# Varying a nanobody against ribosomal protein bS6

The nanobody covered a sheet of strands and an adjoining loop on bS6, a small ribosomal subunit protein from Candidatus Gottesmanbacteria. This surface had a hydrophobic centre rich in methionine, valine and leucine, with charged residues around its rim and a tyrosine in the loop.

Target sequence: MQRKYELMLVLRPDFGIEEKPIREFVKKVSGDREVVELTIMGKKRLAYTIKKQTEGVYVAVTIAGPALKVVELEKQFKQGTDVLRYLLIVKE

Starting nanobody: ELQLVESGGGLVQAGGSLTVSCAASGSFSYYIDMGWSRQAPGKERELVAEITSSGSTNYADTVKGRFTISRDNAKNTLYLQMNSLKPEDTAMYYCAALAVNLGVREFDPYWGQGTQVTVSG

All structures and binding outcomes here were computed, not measured. Residues are numbered sequentially along each chain, without an antibody scheme. Every mutation was in the binder, and each mutant was built from and compared with the reference, the best design up to that point.

## Mutant 1

The binder was altered by Asp33→Tyr and Pro109→Trp, and its predicted grip stayed about the same. In CDR1, Asp33 had made a hydrogen bond to target Tyr48 and a salt bridge with target Arg85, whereas tyrosine only packed on Arg85. In CDR3, Trp109 gave up proline's contact with target Arg45 but reached target Tyr48 and Ile50 and hydrogen-bonded to target Tyr58. Other CDR3 contacts disappeared, so gains and losses may have cancelled. The starting design remained the reference.

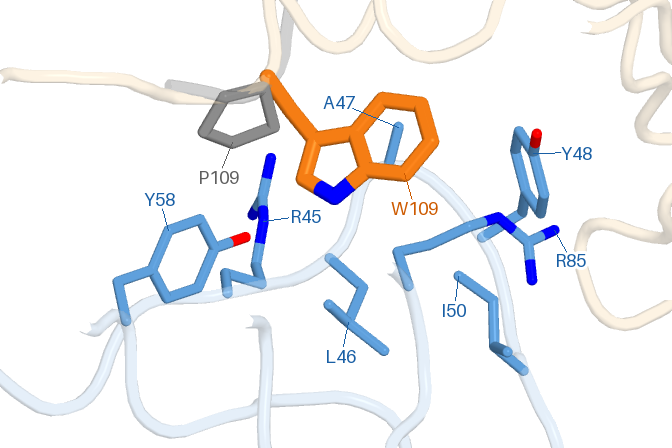
Pro109→Trp beside target Arg45, Tyr48, Ile50 and Tyr58, with the old side chain gray, the new one orange and target residues blue. Each close-up shows one of several predicted models, with close polar atoms joined by dashes; the description keeps to bonds found in a majority of the models.

## Mutant 2

With Arg105→His and Tyr110→Leu in CDR3, the binder was expected to bind less tightly. Arg105 had formed salt bridges with target Glu6 and Glu37 and hydrogen bonds to target Thr39, Thr62 and the Ala60 backbone, while Tyr110 only grazed target Ala47. The mutant could not be placed reliably and was dropped. A shorter, mostly neutral histidine probably could not sustain that network, though neither mutation was tested alone.

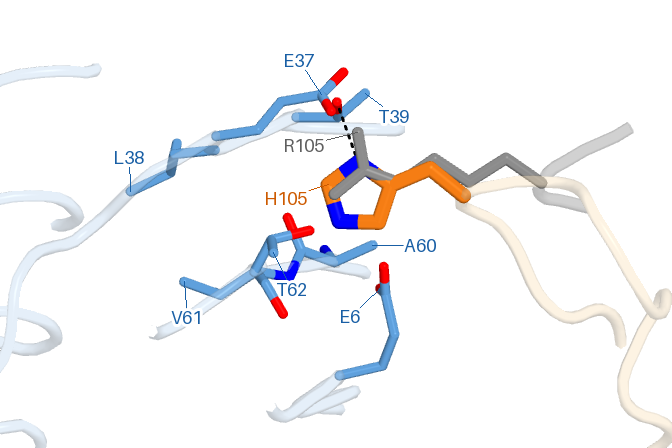
Arg105→His beside target Glu6, Glu37, Thr39, Ala60 and Thr62.

## Mutant 3

After Ile32→Arg in CDR1, the binder showed a large loss in predicted affinity relative to the reference. Ile32 had rested against target Leu87. No trustworthy pose emerged for the mutant, but a long, charged side chain plausibly suited this hydrophobic spot poorly. Isoleucine stayed.

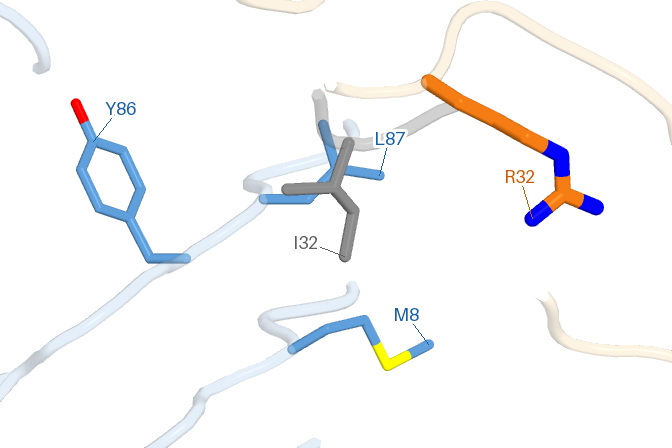
Ile32→Arg, laid onto the reference pose, near target Met8, Tyr86 and Leu87.

## Mutant 4

With Phe107→Ile in CDR3, the modelled complex seemed more tightly bound. Isoleucine kept the packing on target Met8, Met41 and Tyr58 and the backbone hydrogen bond to target Lys44. It lost the ring's contacts with target Leu9 and Val10, and binder Pro109 left target Tyr58. These losses did not explain the gain, although the smaller side chain may have fitted more comfortably. This mutant became the reference.

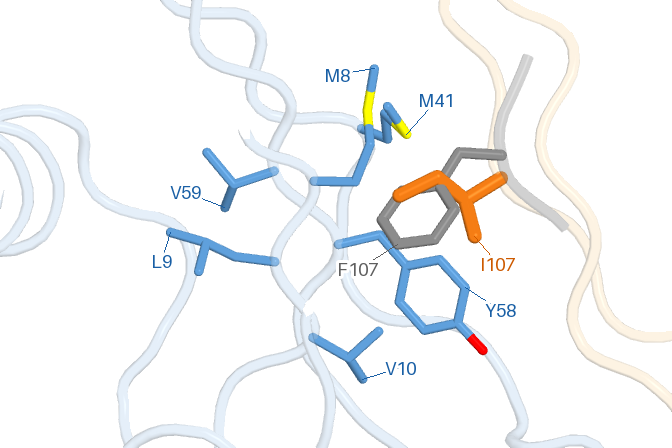
Phe107→Ile among target Met8, Leu9, Val10, Met41 and Tyr58.

## Mutant 5

Tyr31→Ile in CDR1 and Glu106→Gln in CDR3 together tightened the predicted grip. Tyr31 had only brushed target Leu87, and isoleucine made no lasting contact. Glu106 had skimmed target Met41, while glutamine also lightly touched target Met8 and Lys44.

The benefit may have been indirect: binder Leu98, Val100 and Pro109 gained packing on target Arg85, Leu87 and Tyr58, respectively, although binder Ile32 lost packing on Arg85. Both mutations were carried forward.

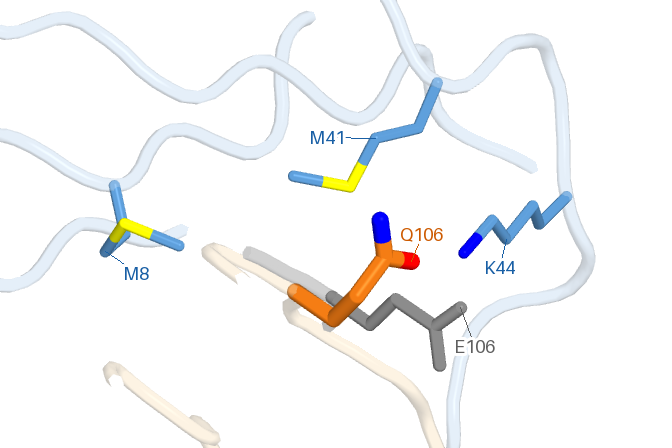
Glu106→Gln near target Met8, Met41 and Lys44.

## Mutant 6

With Ile32→Gln and Pro109→Arg, the binder was expected to bind far less tightly. Ile32 had packed on target Leu87, and Pro109 on target Ala47 and Tyr58. Putting polar side chains at both nonpolar contacts was a plausible cause, but the pose was uncertain and the effects could not be separated. Neither was kept.

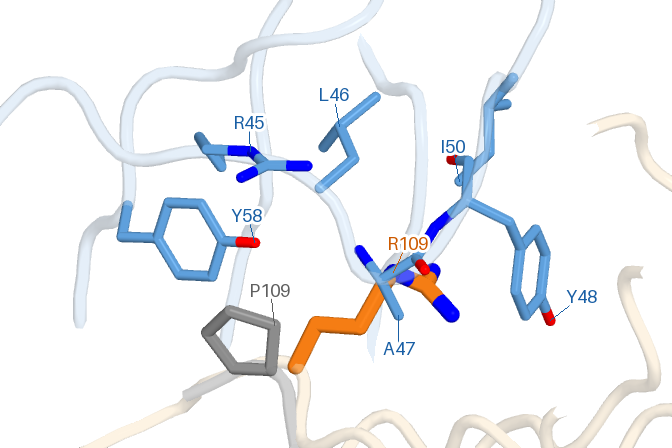
Pro109→Arg, laid onto the reference pose, near target Leu46, Ala47 and Tyr58.

## Mutant 7

After Tyr30→Phe and Gly35→Pro in CDR1, predicted affinity fell below that of the reference. Phenylalanine preserved the packing on target Leu87 and Ile89. Proline pressed on target Tyr48, which glycine had hardly reached, while binder Ala96 lost its contact with that ring. Proline may have strained the backbone, though the missing tyrosine hydroxyl could also have mattered. The reference stood.

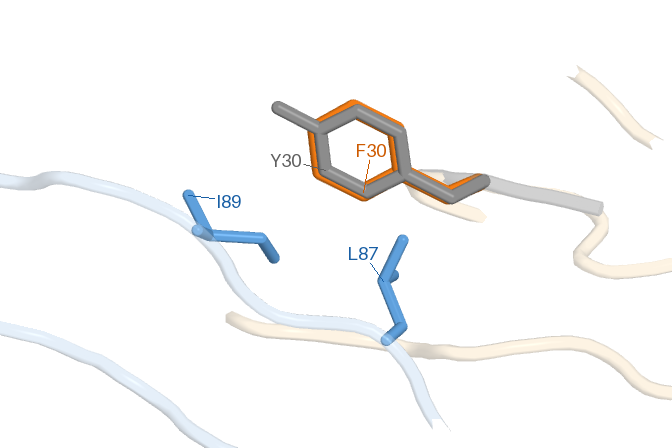
Tyr30→Phe beside target Leu87 and Ile89.

## Mutant 8

With Gln106→Gly and Asp108→Tyr in CDR3, the modelled complex seemed much more loosely bound. Position 108 exchanged a salt bridge with target Lys44 for packing on target Met41, and glycine made only glancing contacts. Binder Ile107 lost target Met41, and binder Ala96 lost target Tyr48. The broken charge pair, a floppier loop or both could have been responsible. The pair was discarded.

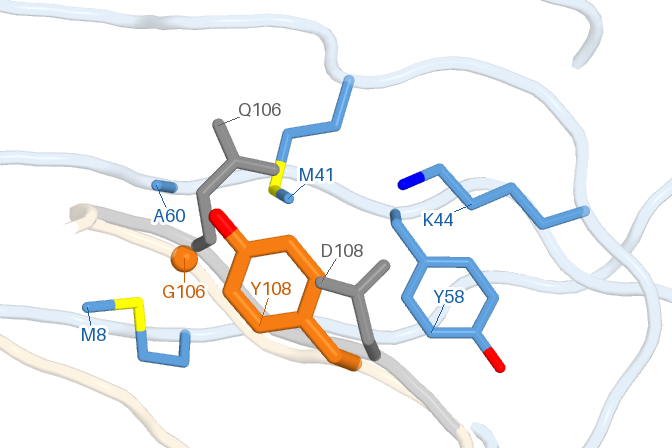
Asp108→Tyr and Gln106→Gly near target Met8, Met41 and Lys44.

## Mutant 9

The binder was altered by Asp33→Gly, which left its predicted grip about as it was. Glycine surrendered the hydrogen bond to target Tyr48 and the salt bridge and packing with target Arg85, and binder Ala96 also came off Tyr48. Aspartate's polar bonds may have only just repaid the cost of shedding its water. The reference was unchanged.

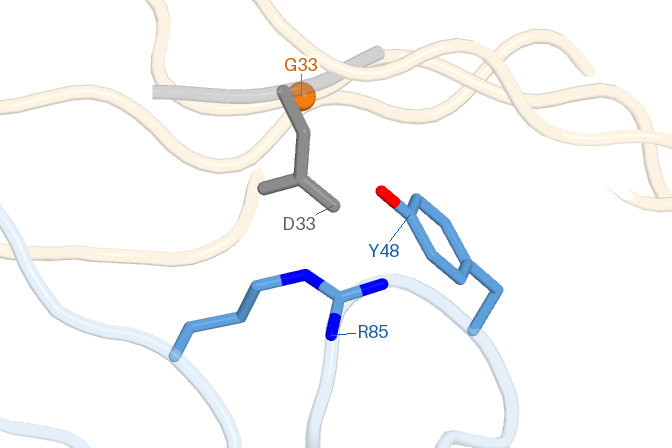
Asp33→Gly beside target Tyr48 and Arg85.

## Mutant 10

With Tyr30→Met and Glu50→Tyr, the binder was expected to bind about as tightly. Methionine held target Leu87 but not Ile89. In CDR2, Tyr50 kept glutamate's packing on target Tyr48 without its salt bridge to target Arg85. Binder Asp33 gained packing on Tyr48 as binder Ala96 lost it. The contacts did not clearly explain the tie, and neither mutation was adopted.

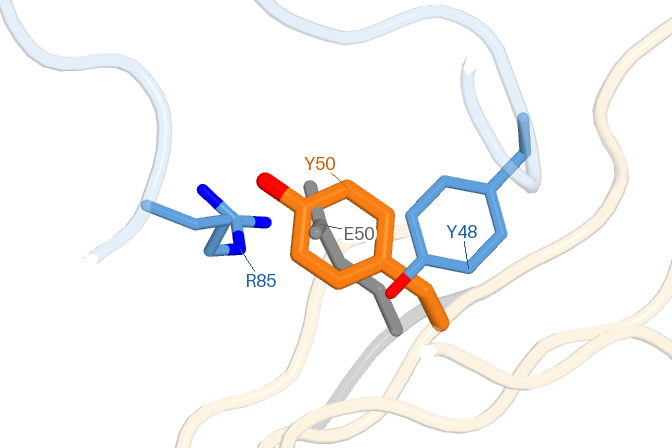
Glu50→Tyr beside target Tyr48 and Arg85.

## Mutant 11

After Gln106→Trp, the binder showed a large drop in predicted affinity. Glutamine had only skimmed target Met8, Met41 and Lys44, yet the mutant had no dependable pose. Light contact need not mean spare room, and the bulky indole may have disturbed the seating of CDR3. Glutamine was retained.

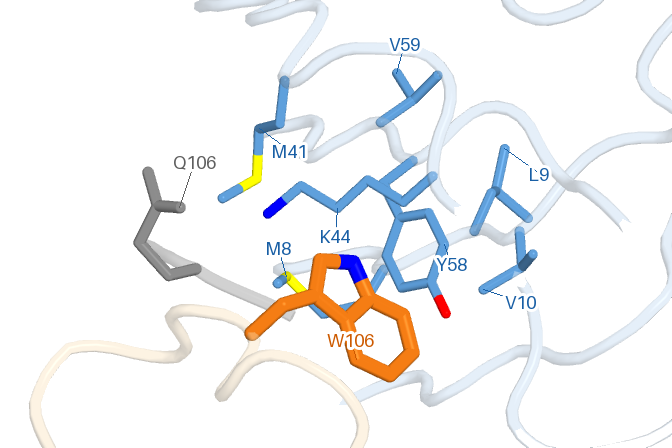
Gln106→Trp near target Met8, Met41, Lys44 and Tyr58.

## Mutant 12

With Ala96→Phe in CDR3, the modelled complex seemed more loosely bound. Phenylalanine touched target Ala47 and Tyr48, as alanine had. However, binder Asp33, Leu98 and Pro109 lost packing on target Arg85, Tyr58 and Ala47, respectively, suggesting that the ring displaced its neighbours. Alanine stayed.

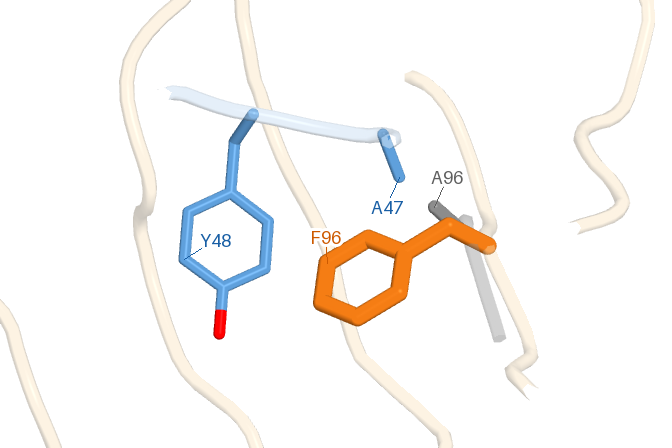
Ala96→Phe against target Ala47 and Tyr48.

## Mutant 13

Asp33→Ala and Asp108→Tyr together greatly loosened the predicted grip. They removed the side chains that had paired with target Arg85 and Lys44, and the mutant could not be positioned with confidence. Since position 33 had tolerated glycine, and Asp108→Tyr had appeared in another large loss, position 108 was the likelier cause. Neither mutation went forward.

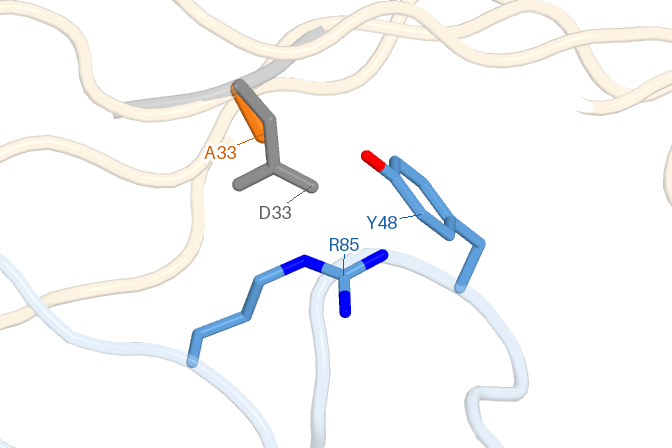
Asp33→Ala, laid onto the reference pose, near target Tyr48 and Arg85.

## Mutant 14

With Asp33→Gly and Asn58→Arg, the binder was expected to bind more tightly. Glycine again gave up the bonds to target Tyr48 and Arg85. In CDR2, Asn58 had lacked a stable contact, whereas arginine hydrogen-bonded to the backbone of target Thr49, despite lying near the like-charged Arg85. Asp33→Gly alone had been neutral on the same reference, which pointed to Arg58 as the source of the gain, at least alongside glycine. Both entered the reference.

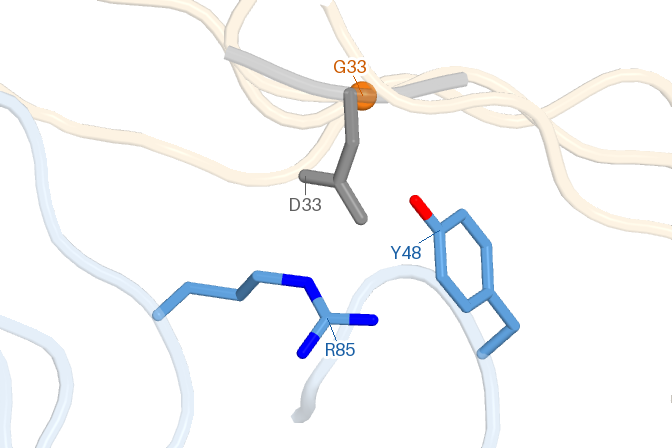
Asp33→Gly with target Tyr48 and Arg85.

## Mutant 15

After Met34→Trp and Pro109→Tyr, the binder showed a gain in predicted affinity. Position 34 in CDR1 only grazed target Tyr48, before and after. Tyr109 lay against target Leu46 and Ala47, where proline had touched target Ala47 and Tyr58.

Binder Leu98 shifted from target Tyr58 to Val10, and binder Arg105 gained packing on target Ala60. Binder Ala96 lost target Ala47, and binder Ile107 lost its backbone bond to target Lys44. CDR3 may have settled more favorably, but neither mutation could be credited alone. Both were kept.

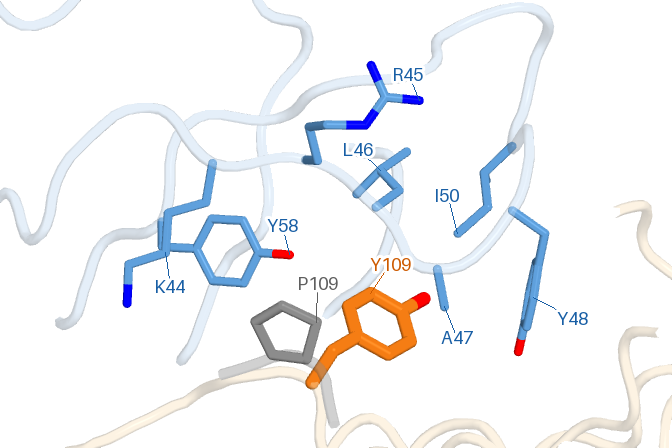
Pro109→Tyr beside target Leu46, Ala47 and Tyr58.

## Mutant 16

With Tyr109→Glu, the modelled complex seemed far more loosely bound. Glutamate still packed on target Leu46 and Ala47 and even added a hydrogen bond to the Ala47 backbone, so the contacts did not explain the loss. Partly burying a charge may have been costly where uncharged proline, tryptophan and tyrosine had been accommodated. Tyrosine remained.

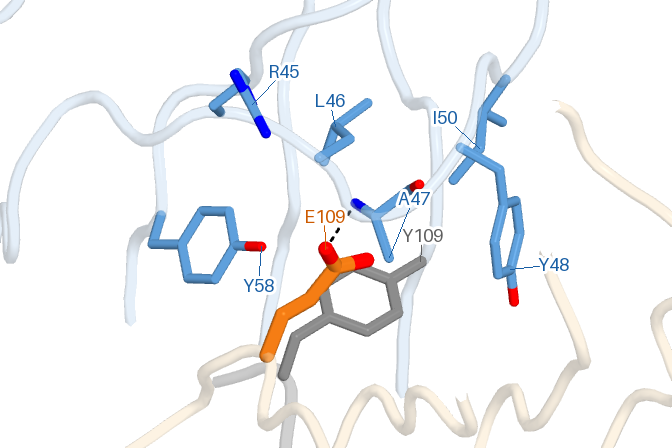
Tyr109→Glu beside target Arg45, Leu46, Ala47 and Tyr58.

## Mutant 17

The binder was altered by Tyr30→Asn and Arg58→Ala, and its predicted grip weakened sharply. Asparagine reached target Leu87 but no longer Ile89, and alanine lost the bond to the backbone of target Thr49. Either loss could have mattered, and new packing of binder Leu102 on target Met8 apparently did not compensate. The reference held.

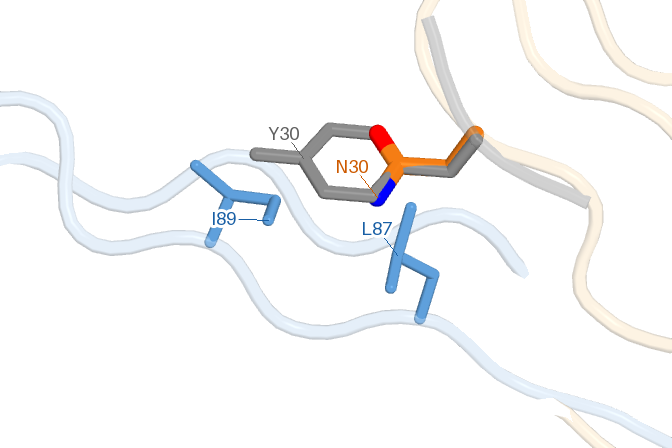
Tyr30→Asn beside target Leu87 and Ile89.

## Mutant 18

With Val100→His and Ile107→Lys in CDR3, the binder was expected to bind much less tightly. Valine had covered target Met8 and Leu87, and isoleucine target Met8, Met41 and Tyr58. The mutant's pose was unresolved, but polar or charged groups probably matched this hydrophobic centre poorly. Both were rejected.

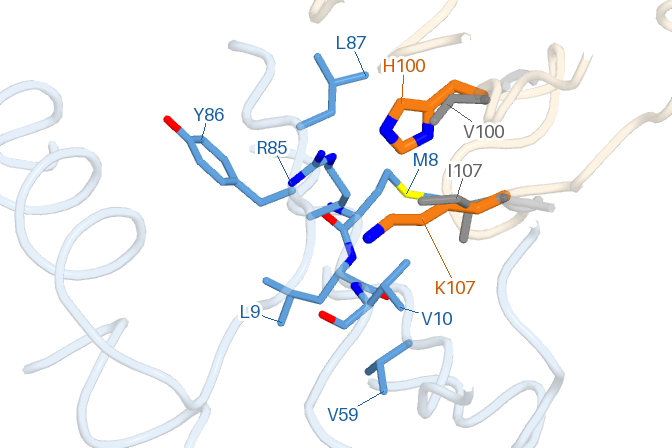
Ile107→Lys and Val100→His, laid onto the reference pose, near target Met8, Val10 and Leu87.

## Mutant 19

After Tyr30→Phe and Val100→Phe, predicted affinity fell far below that of the reference. Phe30 retained target Leu87 and Ile89, while position 100 kept target Met8 but swapped Leu87 for Ile89. Binder Leu98 moved from target Val10 back to Tyr58, binder Thr52 met target Arg85, and binder Ile107 regained its bond to target Lys44. Crowding at position 100 was plausible, but Tyr30→Phe had now accompanied two losses and could not be cleared. Neither was kept.

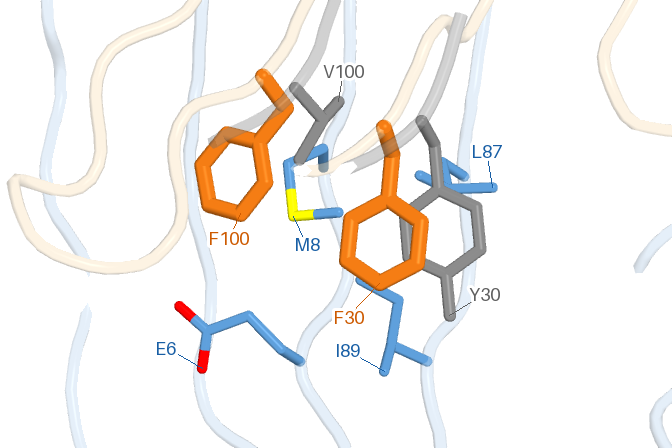
Val100→Phe and Tyr30→Phe near target Glu6, Met8, Leu87 and Ile89.

## The best design and what the target wants

Mutant 15 ranked highest, with a confidently modelled interface and far better predicted binding than the start. It carried Tyr31→Ile, Asp33→Gly, Met34→Trp, Asn58→Arg, Glu106→Gln, Phe107→Ile and Pro109→Tyr.

Final sequence: ELQLVESGGGLVQAGGSLTVSCAASGSFSYIIGWGWSRQAPGKERELVAEITSSGSTRYADTVKGRFTISRDNAKNTLYLQMNSLKPEDTAMYYCAALAVNLGVRQIDYYWGQGTQVTVSG

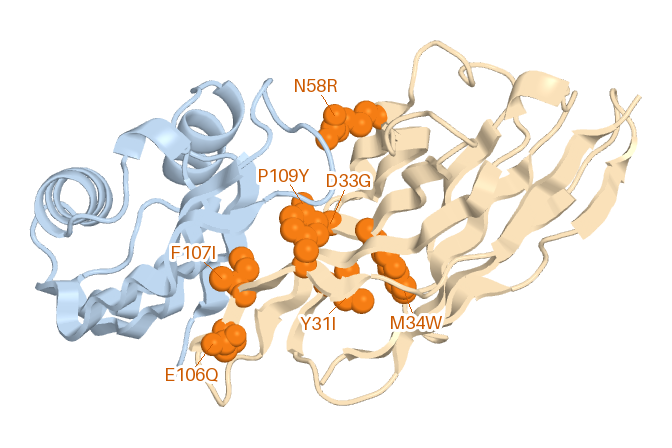
The final complex, with the target pale blue, the binder pale orange and side chains that differ from the start as orange spheres.

The predictions favored moderately sized aliphatic side chains over the target's hydrophobic centre of Met8, Val10, Met41 and Leu87, supplied by binder Ile32, Leu98, Val100 and Ile107. The best design flanked these with aromatic rings: Tyr30 on target Leu87 and Ile89, and Tyr109 on target Leu46 and Ala47.

At the rim, they favored designs with binder Arg105 facing target Glu6 and Glu37, Asp108 facing target Lys44, and Arg58 reaching the backbone of target Thr49, although these positions were changed only in paired mutations. Either salt bridge to target Arg85 appeared dispensable.

The predictions disfavored arginine at binder position 32, glutamate at 109 and bulky rings at 96 or 106. With less certainty, they also argued against proline at 35, a ring at 100, lysine at 107 and tyrosine at 108.